# Fitting an antibody to a helical face of a tail assembly chaperone

This site poses a problem of mixed chemistry. Its helices present aliphatic and aromatic side chains that favor burial, interspersed with amides and carboxylates that need either water or a polar partner. A binder has to cover the first kind without stranding the second.

The target is a tail assembly chaperone from Actinoplanes rishiriensis, possibly a single domain of it: MPSFSLDDIRCAAEAKYGSTDIDLGSRIVKLLNPLRLPKTRRLALVAVQEKLNTEGADQEALLSEALTLVAESSPAAKALMSAVGDDLAVLVEIFARYSEGTQAGEASPSAG

The starting binder is an antibody Fv: VH: EVQLVESGGGLVQPGGSLRLSCAASGFTFSKYYMSWVRQAPGKGLEWVSLILDERLIRYADSVKGRFIISRDNSKNTLYLQMNSLRAEDTAVYYCARLLNFRGLDVWGQGTTVTVSS VL: DIQLTQSPSFLSASVGDRVTITCRASQGFLANFAWYQQKPGKAPKLLIYGAKNLQSGVPSRFSGSGSGTEFKLTISSLQPEDFATYYCQQINWGFRITFGQGTRLEIK

Here is the predicted structure of the unmutated complex.
Amino acid sequence: MPSFSLDDIRCAAEAKYGSTDIDLGSRIVKLLNPLRLPKTRRLALVAVQEKLNTEGADQEALLSEALTLVAESSPAAKALMSAVGDDLAVLVEIFARYSEGTQAGEASPSAG
Amino acid sequence: EVQLVESGGGLVQPGGSLRLSCAASGFTFSKYYMSWVRQAPGKGLEWVSLILDERLIRYADSVKGRFIISRDNSKNTLYLQMNSLRAEDTAVYYCARLLNFRGLDVWGQGTTVTVSS
Amino acid sequence: DIQLTQSPSFLSASVGDRVTITCRASQGFLANFAWYQQKPGKAPKLLIYGAKNLQSGVPSRFSGSGSGTEFKLTISSLQPEDFATYYCQQINWGFRITFGQGTRLEIK
């Protein structure tokens, strides 16, 4: 009967559900695949999606919140947000790369 | 009442250029993202381009490098400069208003572009 | 870009029928979904936004459901004026838009 260490399983998950990496020059900030996020952050991200559907939503604030939710750590989130500042075009371009490069659950729904 | 009216369509030869306009009224034009969507005869809808301002512009891959979206908020007008036109660009071109991530909630009636030799 | 595939491409139904149109996305995370109705010679009309929310002025017989990569538009009791082509659409958080290929609904 084969057994697998939890560390080996974590490495396999990281290889399969890779991050989107943003190079700030001074450091690299990892934006985690949603399947690698704790449940509370995944639920918070769903809540952001729902709020983005409302009329009058503050899109920039909501996308900024989402960025902090998907970053690998609070210090990474702060570094990224500081580098982005209030530049909406940069923020949206980051999400374009993250959204299209991230395959949360794709293998499961499309494999059936 | 919220209204979008496209103009500038017509017949043009391959390799030619054409500029579409979309006049907006009944809302604060500068607060909304604006989009062009086209529909070839007998075909489905195809997104073309989106703009909020000069820094936030998006193009479909099929038109990138050939089409230029712009807006003049003082005239409440959206533009689409179409260059290096091809037969596959033949379509009705719709101007549409984007309400955040909700979708394209207001559409014009469309203007027809025909690219034919 | 996210690919959207609608099924069926063509549907024939009677007045009063319950009709369901399905849209499958190549990926669904960080994207918002909408449904549009288009009648011949007319511009499309927004019906449903955020997968499930009814646009103002749209009759309550229209509803949307789904999450992830599969979304459905349902007409609970088909009316003669519902003869149209229906499109699903996504917009991702990078403001790129794609449409499904369309479903033409004819009344028997």
């Amino acid at each position: 009967m084969p057994s697998f260490s939890l560390d080996d399983i974590r490495c396999a998950a990281e290889a399969k559900y890779g991050s989107t990496d943003i190079d700030l020059g001074s450091r690299i900030v990892k934006l985690l695949n949603p399947l690698r996020l704790p449940k509370t952050r995944r639920l918070a991200l769903v809540a952001v999606q729902e709020k983005l559907n409302t009329e009058g939503a503050d899109q920039e604030a909501l996308l900024s919140e989402a960025l902090t939710l998907v970053a690998e750590s609070s210090p990474a989130a702060k570094a990224l947000m500081s580098a982005v500042g209030d530049d909406l075009a940069v923020l949206v371009e980051i999400f374009a790369r993250y959204s299209e490069g991230t395959q949360a659950g794709e293998a499961s729904p499309s494999a059936g | 009442e919220v209204q979008l009216v496209e103009s500038g369509g017509g017949l043009v030869q391959p390799g030619g250029s054409l500029r579409l306009s979309c006049a907006a009224s009944g809302f604060t034009f500068s607060k909304y993202y604006m989009s062009w969507v086209r529909q070839a005869p007998g075909k489905g809808l195809e997104w073309v381009s989106l703009i909020l301002d000069e820094r936030l512009i998006r193009y479909a891959d099929s038109v990138k490098g050939r089409f230029i979206i712009s807006r003049d908020n003082s005239k409440n007008t959206l533009y689409l400069q179409m260059n290096s036109l091809r037969a596959e660009d033949t379509a009705v071109y719709y101007c549409a208003r984007l309400l955040n991530f909700r979708g394209l909630d207001v559409w014009g009636q469309g203007t027809t572009v025909t690219v034919s030799s | 870009d996210i690919q959207l595939t609608q099924s069926p491409s063509f549907l024939s139904a009677s007045v009063g029928d319950r009709v369901t149109i399905t849209c499958r996305a190549s990926q669904g995370f960080l994207a918002n979904f909408a449904w549009y109705q288009q009648k011949p010679g007319k511009a499309p009309k927004l019906l449903i936004y955020g997968a499930k929310n009814l646009q103002s002025g749209v009759p309550s017989r229209f509803s949307g459901s789904g999450s992830g990569t599969e979304f459905k538009l349902t007409i609970s009791s088909l009316q003669p004026e519902d003869f149209a082509t229906y499109y699903c659409q996504q917009i991702n958080w990078g403001f790129r838009i794609t449409f499904g290929q369309g479903t033409r609904l004819e009344i028997k």

Every structure and outcome here comes from computational prediction, and none was measured at the bench. Antibody residues carry H: or L: for the heavy or light chain and are numbered sequentially along each; unprefixed residues belong to the target. Each candidate is built on and compared with the reference, the best design up to that point.

## 1. L:Leu30 and L:Phe95

The first candidate has arginine in place of L:Leu30, which lies against Tyr98 and Ser99, and tyrosine in place of L:Phe95, which rests on Val92. Predicted stability is about the same, and the reference stays. The tyrosine adds a hydrogen bond to Gln59 and the arginine a backbone bond to Gln49, but the leucine's packing goes and L:Trp93 loses Leu45 and Ala66. Gains and losses may cancel.

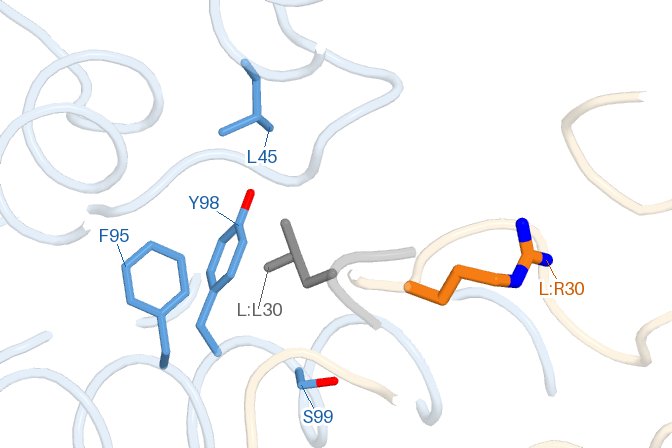
Arginine (orange) in place of L:Leu30 (gray), with target residues Leu45, Phe95, Tyr98 and Ser99 in blue. In every panel, a dashed line is a polar contact in that particular model; some don't hold up in repeat predictions, and the text doesn't count them.

## 2. H:Asn100 and L:Gly94

Serine goes in place of H:Asn100, a hydrogen-bond partner of Gln59, and leucine in place of L:Gly94, which grazes Val92, Phe95 and Ala96. The pair is predicted to destabilize the complex severely, and no reliable pose emerges. Leucine may not fit so near the helix, though the shortened polar side chain could also be responsible.

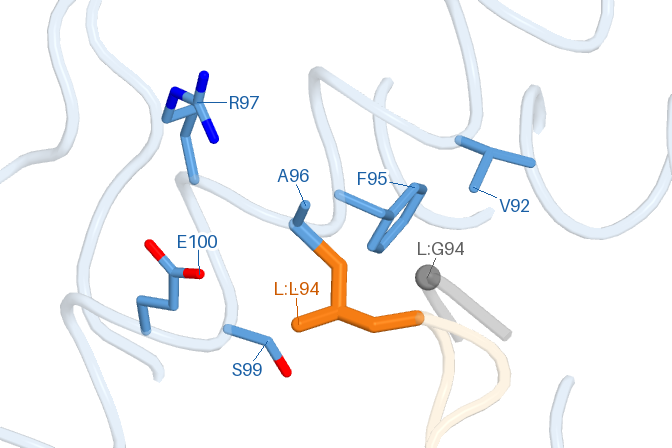
Leucine in place of L:Gly94, near Val92, Phe95 and Ala96.

## 3. L:Asn32 and L:Trp93

Here threonine stands in place of L:Asn32, which hydrogen-bonds to Asn53, and phenylalanine in place of L:Trp93, which sits among Leu45, Val48, Gln49, Leu52, Leu63, Ala66 and Phe95. This is predicted to stabilize the complex, and both changes enter the reference.

The phenyl ring keeps all those neighbors except Leu45, which L:Leu30 picks up along with a backbone bond to Gln49. Threonine only brushes Gln49 and Asn53, and H:Asn100 loses its bond to Gln59. A smaller ring may let the light-chain loops seat better, but the two changes cannot be separated.

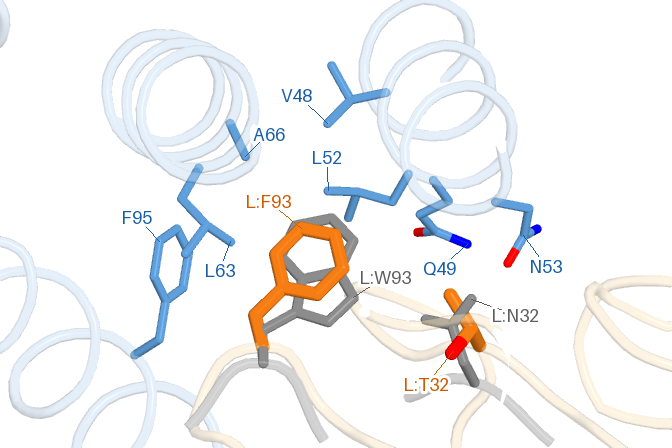
Phenylalanine in place of L:Trp93 and threonine in place of L:Asn32, with Val48, Gln49, Leu52, Asn53 and Phe95.

## 4. H:Arg55 and L:Phe29

H:Arg55 forms a salt bridge with Asp87 and leans on Ala89, while L:Phe29 covers Pro34 and Arg42. Histidine in place of the arginine and serine in place of the phenylalanine are predicted to destabilize the complex. Neither replacement makes more than a glancing contact, so the cost probably reflects the lost charge pair, the lost aromatic cover, or both.

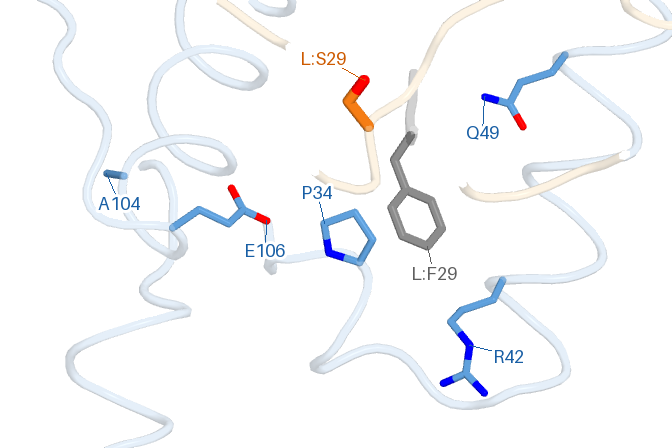
Serine in place of L:Phe29, with Pro34, Arg42 and Gln49.

## 5. L:Ala31

Valine in place of L:Ala31, whose backbone bonds to Gln49, is the only change. It is predicted to destabilize the complex. Valine reaches Leu52, but the pose shifts, the backbone bond goes, and L:Leu30 comes off Leu45 and Phe95. The branched side chain seems to gain its contact at its neighbor's expense.

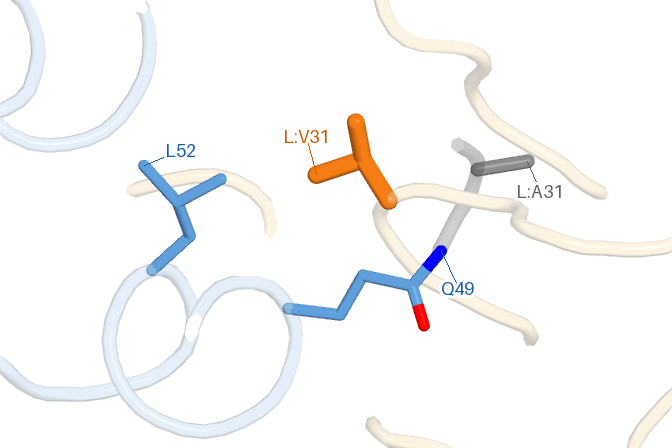
Valine in place of L:Ala31, beside Gln49 and Leu52.

## 6. H:Arg55 and L:Tyr49

This candidate puts tryptophan in place of H:Arg55, the partner of Asp87, and glycine in place of L:Tyr49, a framework residue just within reach of Asn53. A large destabilization is predicted, with no dependable pose. Tryptophan cannot supply the charge, and removing the tyrosine may undermine nearby loops.

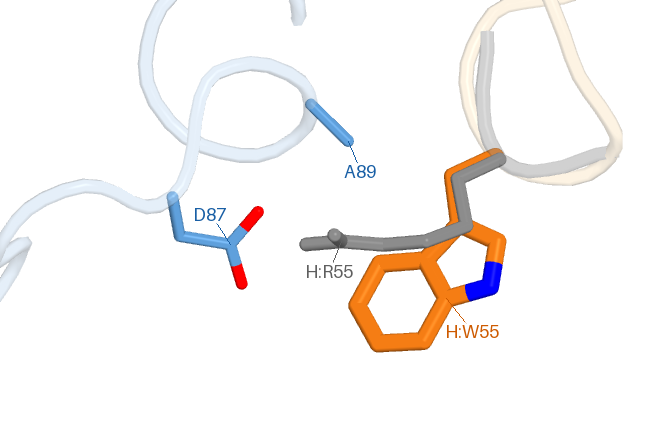
Tryptophan in place of H:Arg55, overlaid on the reference pose with Asp87 and Ala89.

## 7. H:Tyr33 and H:Leu52

Arginine comes in place of H:Tyr33, which hydrogen-bonds to Gln59, and isoleucine in place of H:Leu52, which has no lasting target contact. The complex is predicted to be about as stable as before, so neither is kept. Arginine merely skims Gln59 and isoleucine stays clear of the target, suggesting that this hydrogen bond is dispensable.

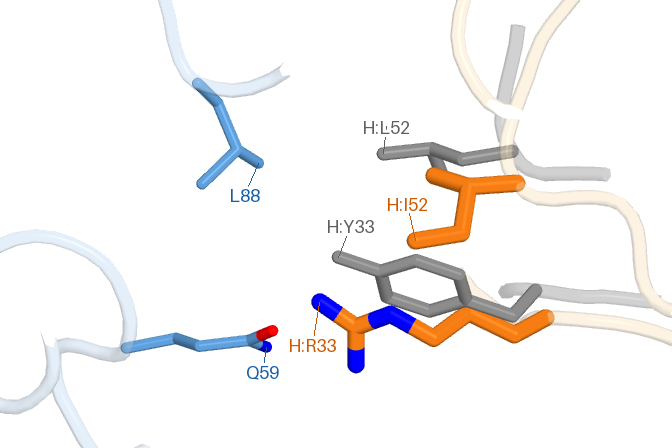
Arginine in place of H:Tyr33 and isoleucine in place of H:Leu52, with Gln59 and Leu88.

## 8. H:Leu99

H:Leu99 makes only a faint contact with Glu55. Isoleucine in its place leaves predicted stability essentially unchanged and is not adopted. The contact fades, and probably contributed little.

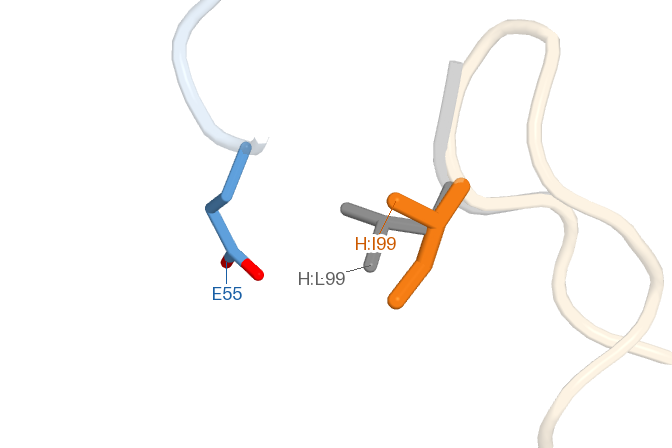
Isoleucine in place of H:Leu99, near Glu55.

## 9. L:Leu30 and L:Gly50

Tyrosine goes in place of L:Leu30, now nestled against Leu45, Phe95 and Tyr98, and isoleucine in place of L:Gly50, at the fringe of Asn53. Together they are predicted to destabilize the complex, and the pose is uncertain. Burying a hydroxyl could be costly, as could crowding the glycine's position, but there are no trustworthy contacts to decide between them.

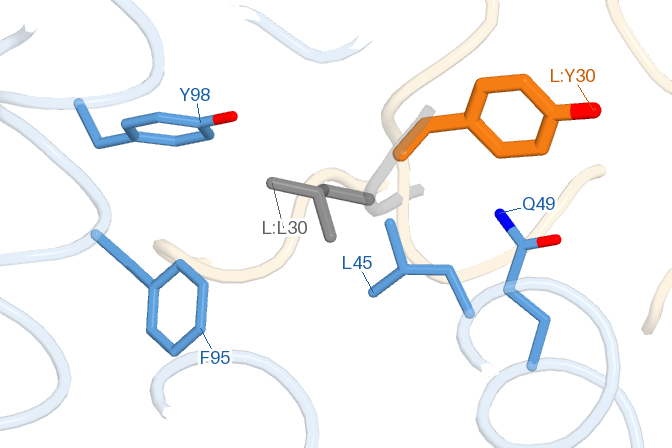
Tyrosine in place of L:Leu30, with Leu45, Gln49, Phe95 and Tyr98.

## 10. H:Arg55 and L:Asn92

The changes are glycine in place of H:Arg55, paired with Asp87, and aspartate in place of L:Asn92, which lightly meets Ser99. The prediction is a less stable complex. Aspartate hydrogen-bonds to Ser99, and L:Phe29 gains Val70, Phe95 and Tyr98. These apparently fail to make up for the missing salt bridge and for L:Leu30 leaving Leu45 and Phe95.

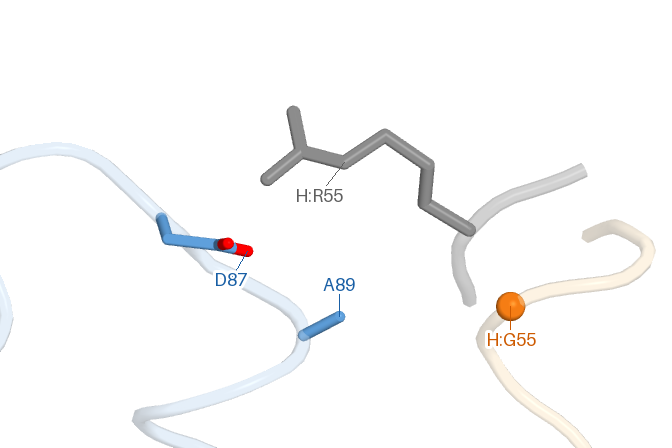
Glycine in place of H:Arg55, with Asp87 and Ala89.

## 11. H:Tyr33 and L:Leu30

Next come tryptophan in place of H:Tyr33, bonded to Gln59, and glycine in place of L:Leu30, which contacts Leu45, Phe95 and Tyr98. These changes are predicted to destabilize the complex. Glycine keeps the backbone bond to Gln49 but offers no packing, tryptophan hardly reaches Gln59, and the pose moves. Since H:Tyr33 was replaceable in candidate 7, the vacated hydrophobic patch is the likelier cause, though tryptophan's bulk may contribute.

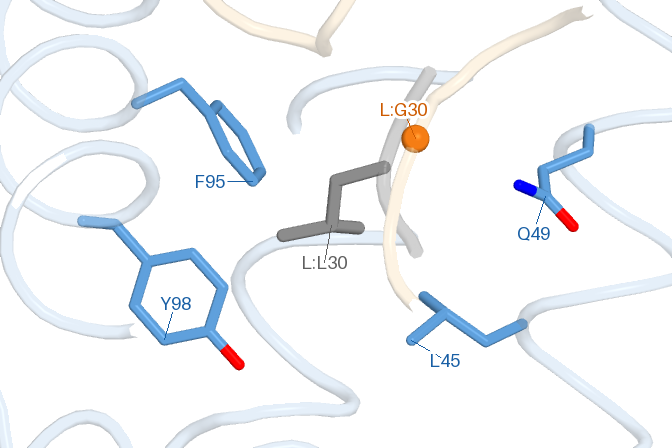
Glycine in place of L:Leu30, with Leu45, Gln49, Phe95 and Tyr98.

## 12. H:Arg102 and L:Asn53

H:Arg102 lies along Asn53 and pairs with Glu55, and L:Asn53 sits at the edge of the target's Asn53. Tyrosine in place of the arginine and aspartate in place of L:Asn53 are predicted to destabilize the complex sharply. No credible pose is found. Removing a positive charge and adding a negative one plausibly suits this acidic region poorly.

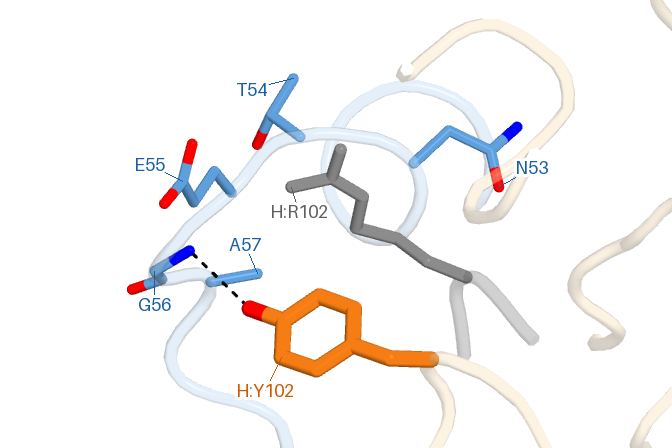
Tyrosine in place of H:Arg102, near Asn53, Thr54 and Glu55.

## 13. H:Phe101 and L:Leu30

This candidate has tyrosine in place of H:Phe101, which contacts Leu52, Gln59 and Leu63, and phenylalanine in place of L:Leu30, on Leu45, Phe95 and Tyr98. The pair is predicted to stabilize the complex and becomes the reference.

The tyrosine keeps the same neighbors. L:Phe30 retains the leucine's contacts and extends to Pro34 and Val70, while L:Phe93 loses Ala66. Fuller nonpolar coverage is a plausible explanation, although neither change is tested alone. Tyrosine at L:30 fared differently in candidate 9, perhaps because of its hydroxyl or the accompanying isoleucine.

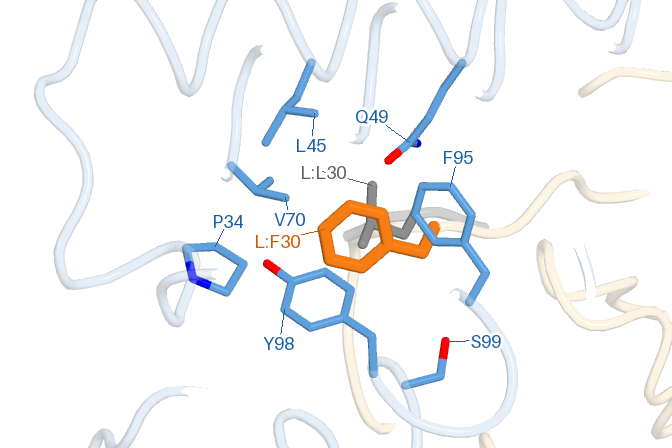
Phenylalanine in place of L:Leu30, among Pro34, Leu45, Val70, Phe95 and Tyr98.

## 14. L:Phe95

Leucine in place of L:Phe95, which rests on Val92, is predicted to stabilize the complex and is carried forward. Leucine still meets Val92, while H:Leu56 gains Ala89 and H:Arg102 bonds to the backbone of Asn53. The local contacts explain little, but a smaller side chain may let the heavy chain settle closer.

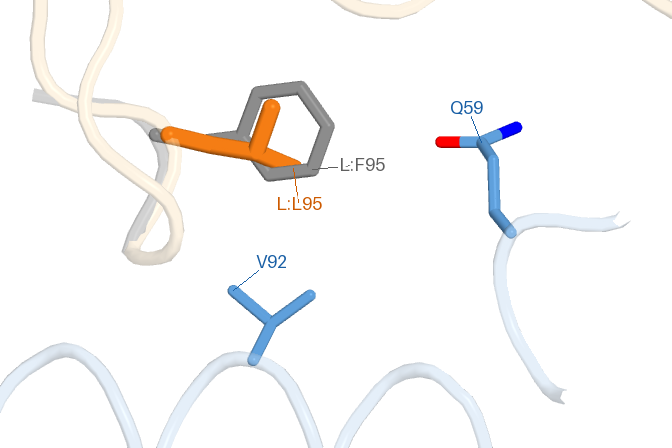
Leucine in place of L:Phe95, with Gln59 and Val92.

## 15. H:Arg55 and L:Ala31

Glycine goes in place of H:Arg55, still paired with Asp87, and valine in place of L:Ala31, now only grazing Gln49. Destabilization is the predicted result. The salt bridge disappears, valine again meets Leu52, and L:Phe30 loses Pro34, Leu45 and Val70. This echoes candidate 5, so valine alone could account for the outcome.

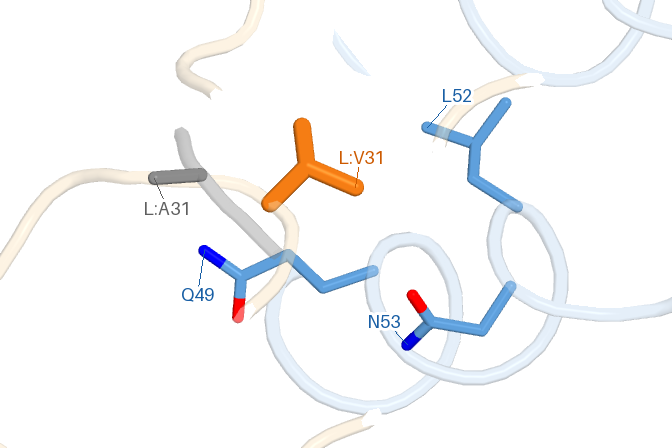
Valine in place of L:Ala31, with Gln49, Leu52 and Asn53.

## 16. L:Gly28

With tyrosine in place of L:Gly28, which lies at the margin of Gln49, predicted stability hardly moves and the reference stands. The ring only brushes Arg42, probably burying too little to matter.

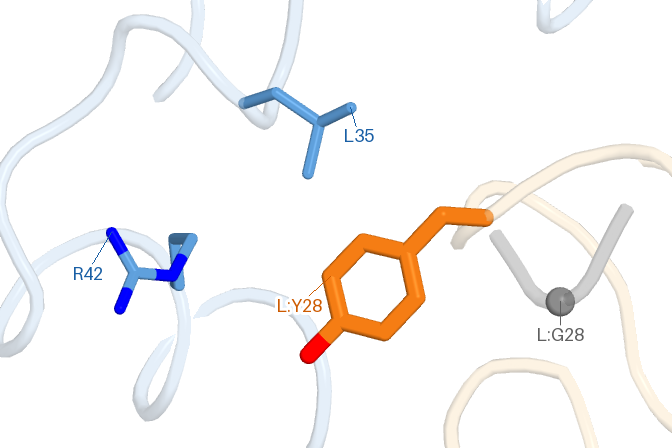
Tyrosine in place of L:Gly28, near Leu35 and Arg42.

## What the target wants

The best design is candidate 14, carrying H:Tyr101, L:Phe30, L:Thr32, L:Phe93 and L:Leu95. It is predicted to form a far more stable complex than the starting antibody, with moderate confidence in the modelled interface.

Its sequence is: VH: EVQLVESGGGLVQPGGSLRLSCAASGFTFSKYYMSWVRQAPGKGLEWVSLILDERLIRYADSVKGRFIISRDNSKNTLYLQMNSLRAEDTAVYYCARLLNYRGLDVWGQGTTVTVSS VL: DIQLTQSPSFLSASVGDRVTITCRASQGFFATFAWYQQKPGKAPKLLIYGAKNLQSGVPSRFSGSGSGTEFKLTISSLQPEDFATYYCQQINFGLRITFGQGTRLEIK

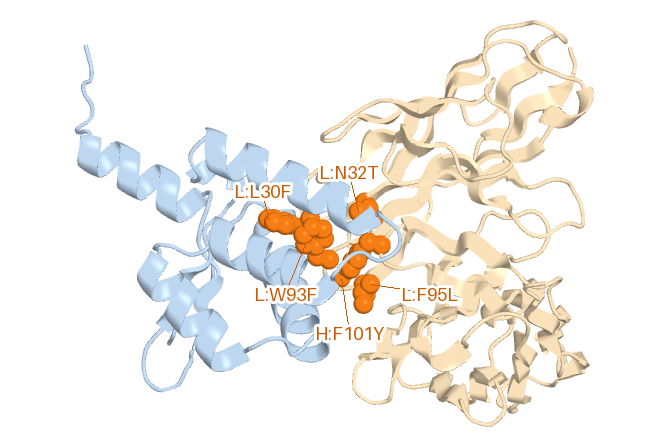
The final complex, with the target in pale blue, the binder in pale orange and the changed side chains as orange spheres.

The predictions favor a closely fitted nonpolar center. Phenylalanine suits L:93, among Val48, Leu52, Leu63 and Phe95, and also L:30, spanning Pro34, Leu45, Val70, Phe95 and Tyr98. Aromatic rings at L:29 and H:101 extend this cover, and leucines at L:95 and H:56 meet Val92.

Around that center, the favored designs keep arginines facing the target's acids: H:Arg55 at Asp87, H:Arg102 at Glu55, and the untested H:Arg58 at Glu93. Every candidate replacing either of the first two fares worse, though always alongside a second change.

The predictions argue against valine at L:31, where alanine fits better, and more tentatively against bulk at L:Gly50 or L:Gly94 and against stripping the side chains from L:29 or L:30. Added hydrogen bonds and glancing contacts appear to offer little when they come at the cost of central packing.